A phenylalanine on a β-strand, flanked by a leucine and by prolines from nearby loops, marked the binding site on apx1049, a de novo designed apixaban-binding protein. Its partner was an 83-residue minibinder. All structures and outcomes below were computed from predicted models of the interface, not measured.

Target sequence: SGGSSARIAKAKKLIYKLEKLWNARDNDGILKLFKDDAVFNLNGVPYKGKEAIKKVLESAPKAKYKITKIDIKIVGNEIIVNVDVLATGPSGFTLKVKSTITFDEDMKITSYEVNLEGS

Starting binder: MPPDFAFLGEPKDPEIRRTIRRILRAVAANLREEMRGVDEDDPLARAARRLIREVEAEGDRASVRHVFEAFFLANEFAEQRAR

In silico complex, binder last:
Amino acid sequence: SGGSSARIAKAKKLIYKLEKLWNARDNDGILKLFKDDAVFNLNGVPYKGKEAIKKVLESAPKAKYKITKIDIKIVGNEIIVNVDVLATGPSGFTLKVKSTITFDEDMKITSYEVNLEGS
Amino acid sequence: MPPDFAFLGEPKDPEIRRTIRRILRAVAANLREEMRGVDEDDPLARAARRLIREVEAEGDRASVRHVFEAFFLANEFAEQRAR
């Protein structure tokens, strides 16, 4: 439907906004996209709420982040986005990162799962 | 000053732990390359050698904190080399 198409387009725009924010090290900008009670999961370990999430973001190393694939699905009132990312350090060392980001009906992030997969 | 990585927990899932250990071995190899030609007494080199020993020791270590620490150290070496 037209509503589904509009929400998919907005989700895609937000994912590219996230890429820009990650590359700018703009953690406050990233945090503004989250709901207050959102959960960030890093390789199976949950961090609940913006205070804990901020600490994880602040600990993340400097890297160049590049989106290589986006898959967007509507599930009920939520939008679930699977994102493939390459994170490259200054030496050229690269990690593959798989993320799953869930947006609620207000297009706020309720769940952000990150799995470091390897090089 | 390095970030405080201590709050980063360890996963319980064996498959996730195996993936993290594989990543740690790869970053340790990268740190060895970054240390080539660096003074043995350099504080970054000492920190990197300590991390490499922890990563390469047999055991059940599988924490993202060590991945983040390894990346931080690699970044610091790259910045130092550019000076």

In the starting model, binder helix 1 laid Ala26, Val27 and Asn30 against that phenylalanine, Phe93, and Ile23 against target Leu95 and Leu116. From binder helix 3, Phe68 and Phe71 met target Pro61, while Asn75 hydrogen-bonded to the backbone of target Lys62. The binder's N-terminal loop ran past target Tyr47. Each variant was compared with the parent sequence, meaning the best design up to that point.

## Variant 1: L8A+N75M

When the binder carried L8A+N75M, its predicted affinity fell sharply. Leu8, in the binder's loop, had rested on target Tyr47, and Asn75 had met target Pro90 as well as bonding to Lys62. Alanine offers less nonpolar surface, and methionine cannot donate that hydrogen bond. The variant could not be placed reliably on the target, so either loss may have mattered.

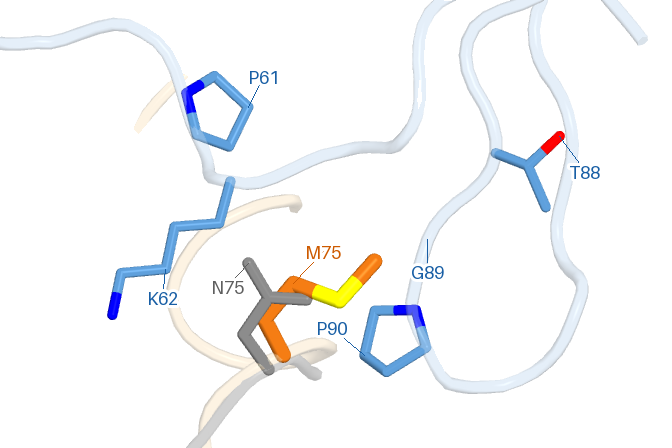
N75M is overlaid on the parent's pose near target Pro61, Lys62 and Pro90, with the old side chain gray, the new one orange and target residues blue. Dashes in these pictures mark polar contacts in a single prediction; a bond that most other predictions lack is treated as absent in the text.

## Variant 2: I20F+E79T

Following I20F+E79T, the modelled complex was far less stable. Phe20 on binder helix 1 met target Asn43, as isoleucine had, while position 79 on helix 3 traded a glancing contact with target Lys62 for one with Pro90. Binder Val64 lost contact with target Asn43, and binder Leu8 with Tyr47. The larger ring may have crowded its neighbours, although the edits were not separated.

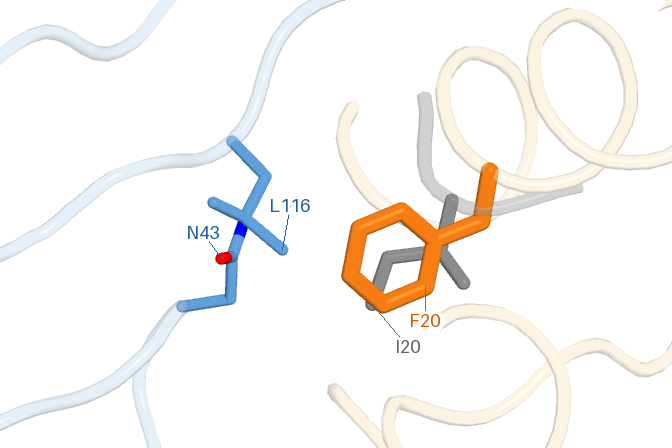
I20F is shown beside target Asn43 and Leu116.

## Variant 3: F71V+F72I

Predicted binding after F71V+F72I deteriorated severely, and no dependable arrangement of the complex emerged. On binder helix 3, Phe71 had spanned target Pro61, Phe93 and Leu95, whereas Phe72 had only grazed Pro61. Valine may have been too short for this hydrophobic patch, and adjacent β-branched residues may also have weakened the helix.

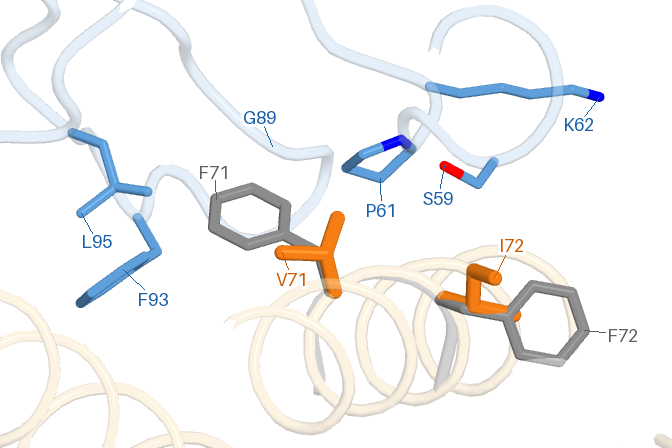
F71V+F72I is overlaid on the parent's pose near target Pro61, Phe93 and Leu95.

## Variant 4: F72E+N75D

The F72E+N75D variant was judged about equivalent to the parent sequence in computed binding, and was not retained. Binder Glu72 stayed at the margin of target Pro61, which suggested that an aromatic ring was dispensable there. Asp75 kept contact with target Pro90 but lost the bond to the Lys62 backbone, plausibly because a carboxylate has no hydrogen to donate. Binder Ala78 also left Pro90.

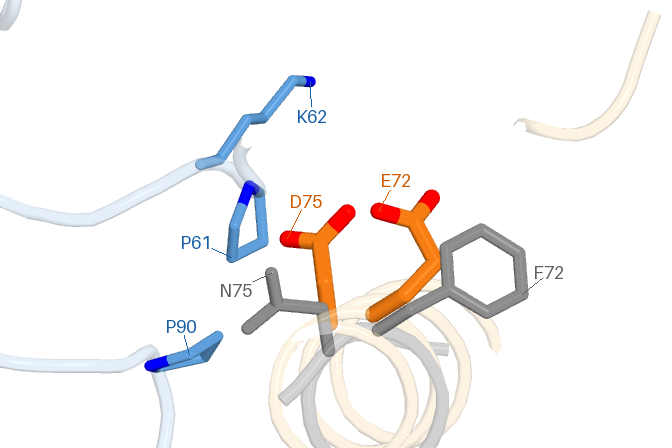
F72E+N75D is shown with target Pro61, Lys62 and Pro90.

## Variant 5: E10F+N75D

Where E10F+N75D was made, predicted affinity was roughly preserved, and the parent sequence stood. Binder loop position 10 only brushed target Val45 with either side chain, so the new ring found little to cover. Asp75 again stayed against target Pro90 without bonding to Lys62, implying that this bond contributed little in the starting design.

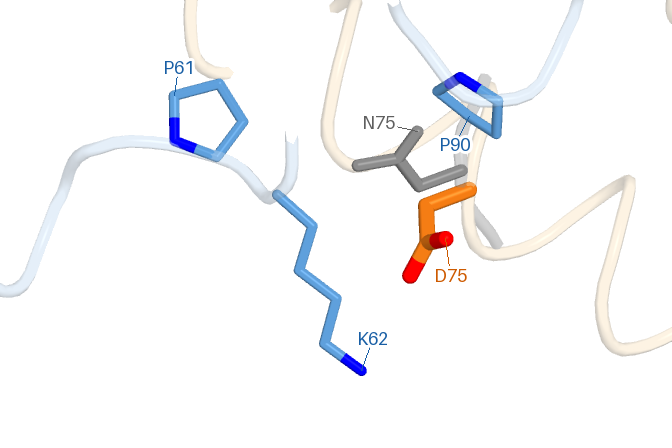
N75D is shown beside target Pro61, Lys62 and Pro90.

## Variant 6: L8I+F71R

With L8I+F71R in the binder, expected affinity fell steeply, and the binding geometry became uncertain. Isoleucine kept the nonpolar character of the loop residue that had met target Tyr47. Arginine, however, put a charge where binder Phe71 had covered target Pro61, Phe93 and Leu95. The cost of burying that charge was the likelier cause, though it was not isolated.

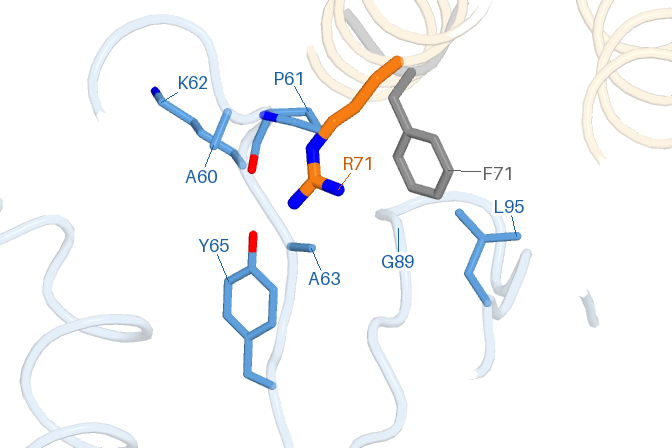
F71R is overlaid on the parent's pose among target Pro61, Ala63, Gly89 and Leu95.

## Variant 7: I23L+F68K

After I23L+F68K, the complex was predicted to be much less stable, with no trustworthy placement of the binder. Its Ile23 had lain against target Leu95 and the strand from Leu116 to Gly118, and its Phe68 against target Leu42, Ser59, Ala60 and Pro61. Leucine changed only the side chain's shape, while lysine brought charge to a largely nonpolar surface, probably the greater disturbance.

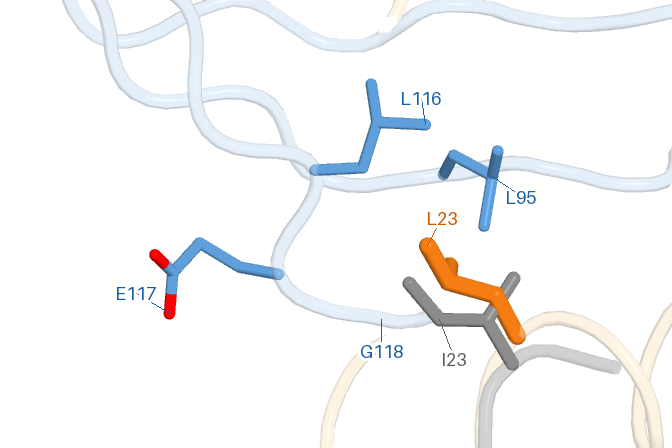
I23L is overlaid on the parent's pose beside target Leu95, Leu116, Glu117 and Gly118.

## Variant 8: I16K+H66Q

Modelled binding improved after I16K+H66Q, and this variant became the parent sequence. On binder helix 1, Lys16 kept isoleucine's contact with target Asn43 and added a hydrogen bond to Asn115. A long side chain ending in a donor seemed well suited to these polar amides. Binder Ile20 also gained target Leu116, although Ile23 lost Leu95. Position 66 on helix 3 had no lasting target contact before or after, but an indirect contribution remained possible.

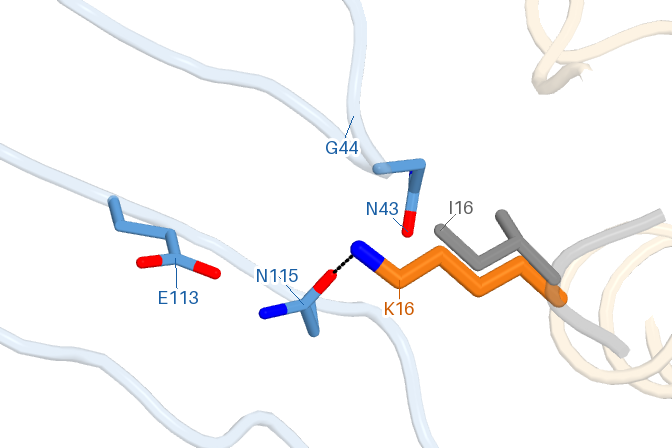
I16K is shown with target Asn43, Glu113 and Asn115.

## Variant 9: K16I+A26R

Against the new parent sequence, the computed binding of K16I+A26R was judged worse. Restoring isoleucine removed the hydrogen bond to target Asn115. Further along binder helix 1, Arg26 kept alanine's contact with target Phe93 and bonded to the backbone of Thr94. The decline despite this addition supported a role for Lys16, which was retained, though arginine may have carried its own cost.

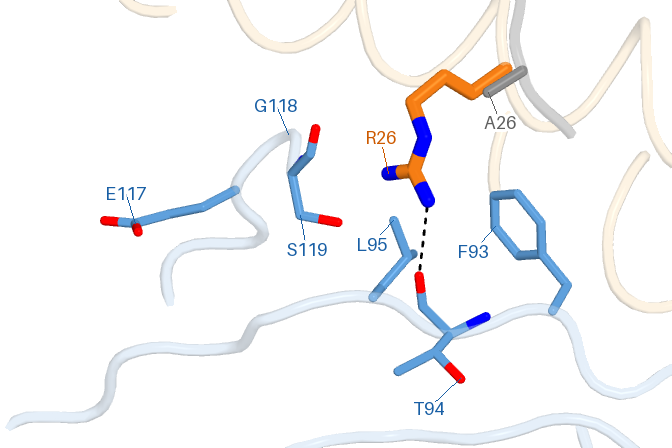
A26R is shown near target Phe93, Thr94 and Leu95.

## Variant 10: L8K+A26L

Where L8K+A26L was introduced, predicted affinity dropped a long way. Binder Leu26 still met target Phe93, and position 8 remained peripheral. However, binder Gly9 lost its backbone hydrogen bond to target Tyr47, while Phe7 and Pro11 parted from target Lys55 and Asn43. Lysine may have unsettled the loop, or leucine shifted the helix. A new salt bridge from binder Lys16 to target Glu113 did not compensate.

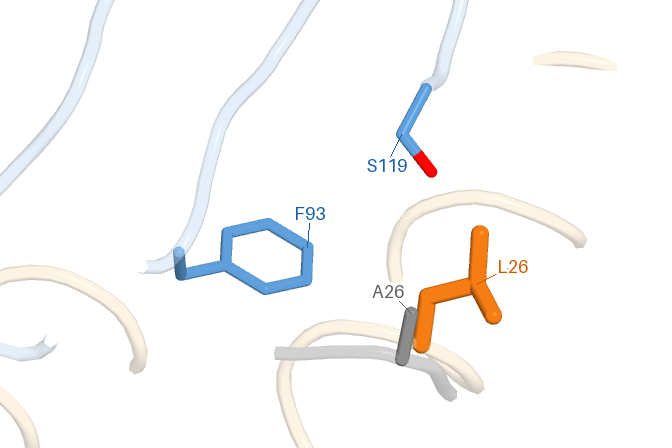
A26L is shown beside target Phe93 and Ser119.

## Variant 11: G9Q+E79K

When the binder carried G9Q+E79K, its expected affinity fell. Gln9 preserved the loop's backbone bond to target Tyr47 and added contact with Val45. In this parent sequence, binder Glu79 formed a salt bridge with target Lys62; lysine stayed against target Pro90 but lost that pairing. Like charges may have repelled each other here, and binder Asn75 also lost its bond to Lys62.

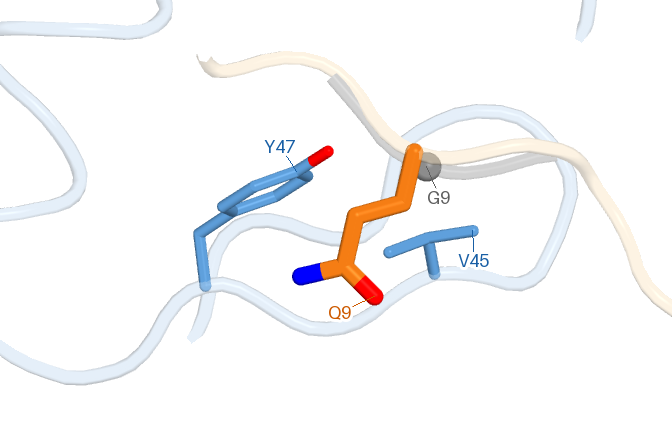
G9Q is shown with target Val45 and Tyr47.

## Variant 12: P3G+P11E

Following P3G+P11E, the modelled complex was less stable. Binder Pro3 had skimmed target Glu58 and Ser59, whereas glycine made no persistent contact. Glu11 met target Asn43, as proline had, and binder Glu79 came away from target Pro90. These small changes explained little, but replacing both prolines may have made the loop more flexible and costlier to order.

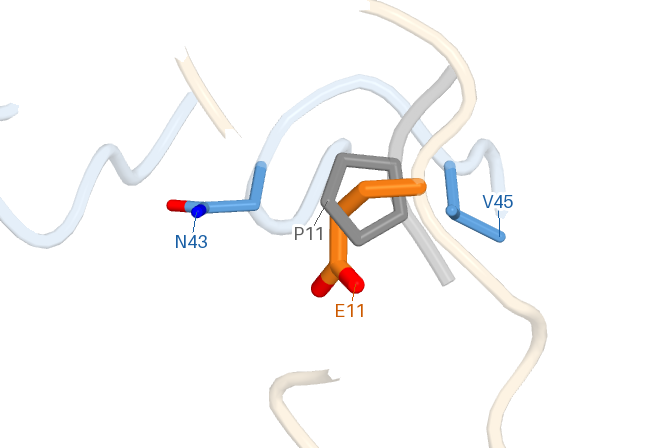
P11E is shown beside target Asn43 and Val45.

## Variant 13: P3E+E34R

Predicted binding deteriorated greatly after P3E+E34R. Glu3 in the binder's loop found no regular partner. Arg34 on helix 1 kept contact with target Ser91 and bonded to its backbone, but binder Asn30, a turn away, lost its own bond to Ser91 and its contact with Phe93. The long arginine may have displaced its neighbour, although the loss of Pro3 could also have contributed.

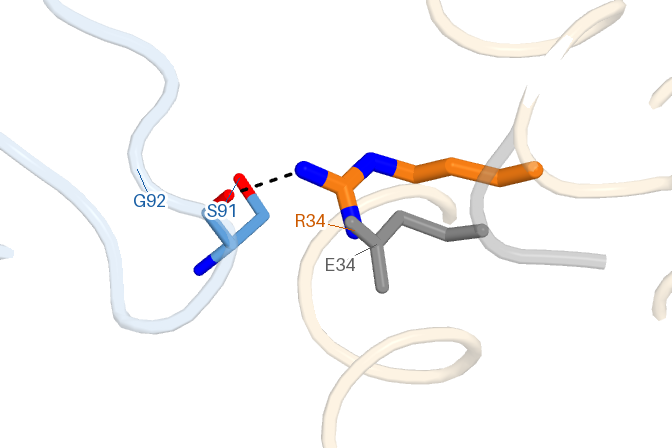
E34R is shown with target Ser91 and Gly92.

## Variant 14: E34Q+G59P

The E34Q+G59P variant was judged better in computed binding and became the parent sequence. Binder Gln34 stayed against target Ser91 and gained a hydrogen bond to its backbone, with Asn30 still engaged. Glutamine has glutamate's reach but adds a donor, which probably suited this loop. Binder Pro59, like the glycine before it, made no sustained target contact, but it may have helped by stiffening its own loop. Neither edit could be credited alone.

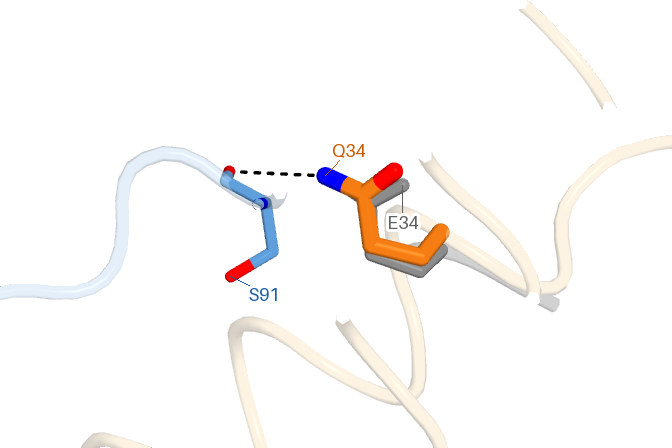
E34Q is shown beside target Ser91.

## Variant 15: V27A+F71I

Where V27A+F71I was made, modelled affinity was essentially preserved, and the edits were not carried forward. Binder Ala27 still reached target Phe93, and Ile71 retained target Pro61, Phe93 and Leu95 while losing Gly89. Binder Asn30 and Asn75 gave up some bonding to target Ser91. Position 71 therefore seemed to need sufficient hydrophobic bulk more than an aromatic ring.

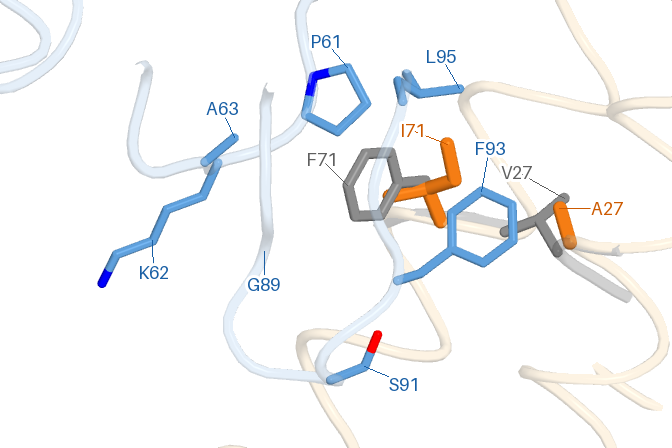
V27A+F71I is shown among target Pro61, Gly89, Phe93 and Leu95.

## Variant 16: N75I+A78P

With N75I+A78P in binder helix 3, predicted affinity fell markedly. Ile75 lay against target Pro61, Lys62 and Pro90 but could not reproduce asparagine's hydrogen bonds to Lys62 and Ser91. Pro78 lost alanine's contacts with target Pro90 and Ser91, and binder Asn30 and Gln34 both released the Ser91 backbone. Proline may have distorted the helix, compounding the loss of the amide.

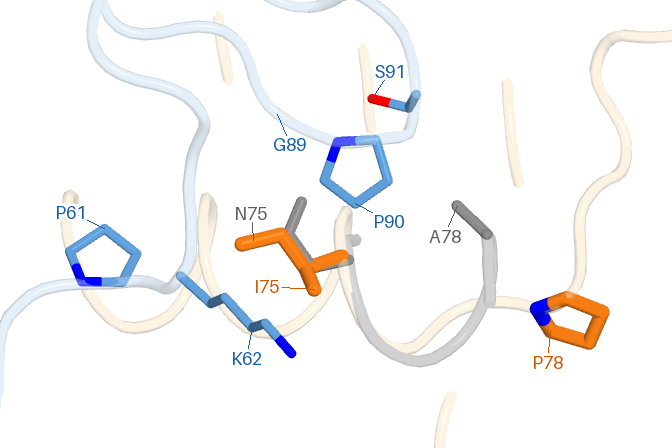
N75I+A78P is shown with target Lys62, Pro90 and Ser91.

## Variant 17: V27P+F68E

Following V27P+F68E, the computed complex was far less stable, and its geometry was unresolved. Binder Val27 had touched target Phe93 from within helix 1, where proline would interrupt backbone hydrogen bonding. Glutamate placed a charge where binder Phe68 had covered target Leu42, Ala60 and Pro61. Either edit might have been enough to disrupt the interface.

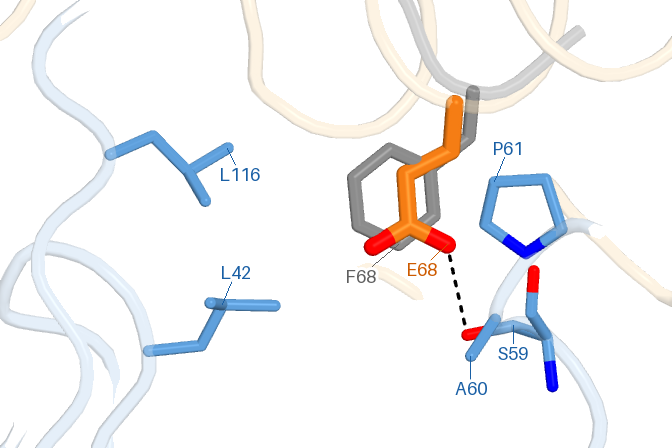
F68E is overlaid on the parent's pose near target Leu42, Ser59, Ala60 and Pro61.

## The design and its target

The best design overall was variant 14, which carried I16K+E34Q+G59P+H66Q. It was predicted to bind far better than the starting design, and its interface was modelled with confidence.

Final binder: MPPDFAFLGEPKDPEKRRTIRRILRAVAANLREQMRGVDEDDPLARAARRLIREVEAEPDRASVRQVFEAFFLANEFAEQRAR

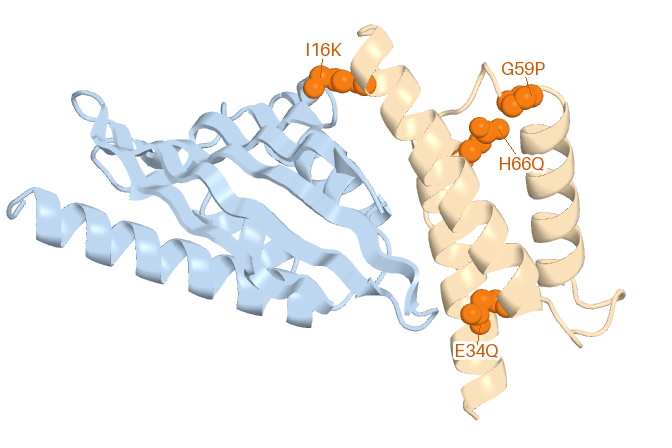
The final complex is shown with the target pale blue, the binder pale orange and the side chains that differ from the start as orange spheres.

The predictions favored a hydrophobic centre, with binder Ile23, Phe68 and Phe71 covering target Leu42, Pro61, Phe93, Leu95 and Leu116, and small nonpolar residues at 26 and 27 beside Phe93. Isoleucine was also tolerated at 71, alongside alanine at 27. Around this centre they favored polar side chains: lysine at 16 for target Asn115, amides at 30, 34 and 75 for target Ser91, and glutamate at 79 opposite target Lys62. The binder's loop held target Tyr47 through Phe7 and the Gly9 backbone.

Because the edits came in pairs, these individual preferences remained inferences. On that basis, the predictions argued against charge at binder positions 68 and 71, lysine at 79, bulky replacements at 20, 26 and 34, changes to Leu8 or the N-terminal loop's prolines, and proline within the contacting helices.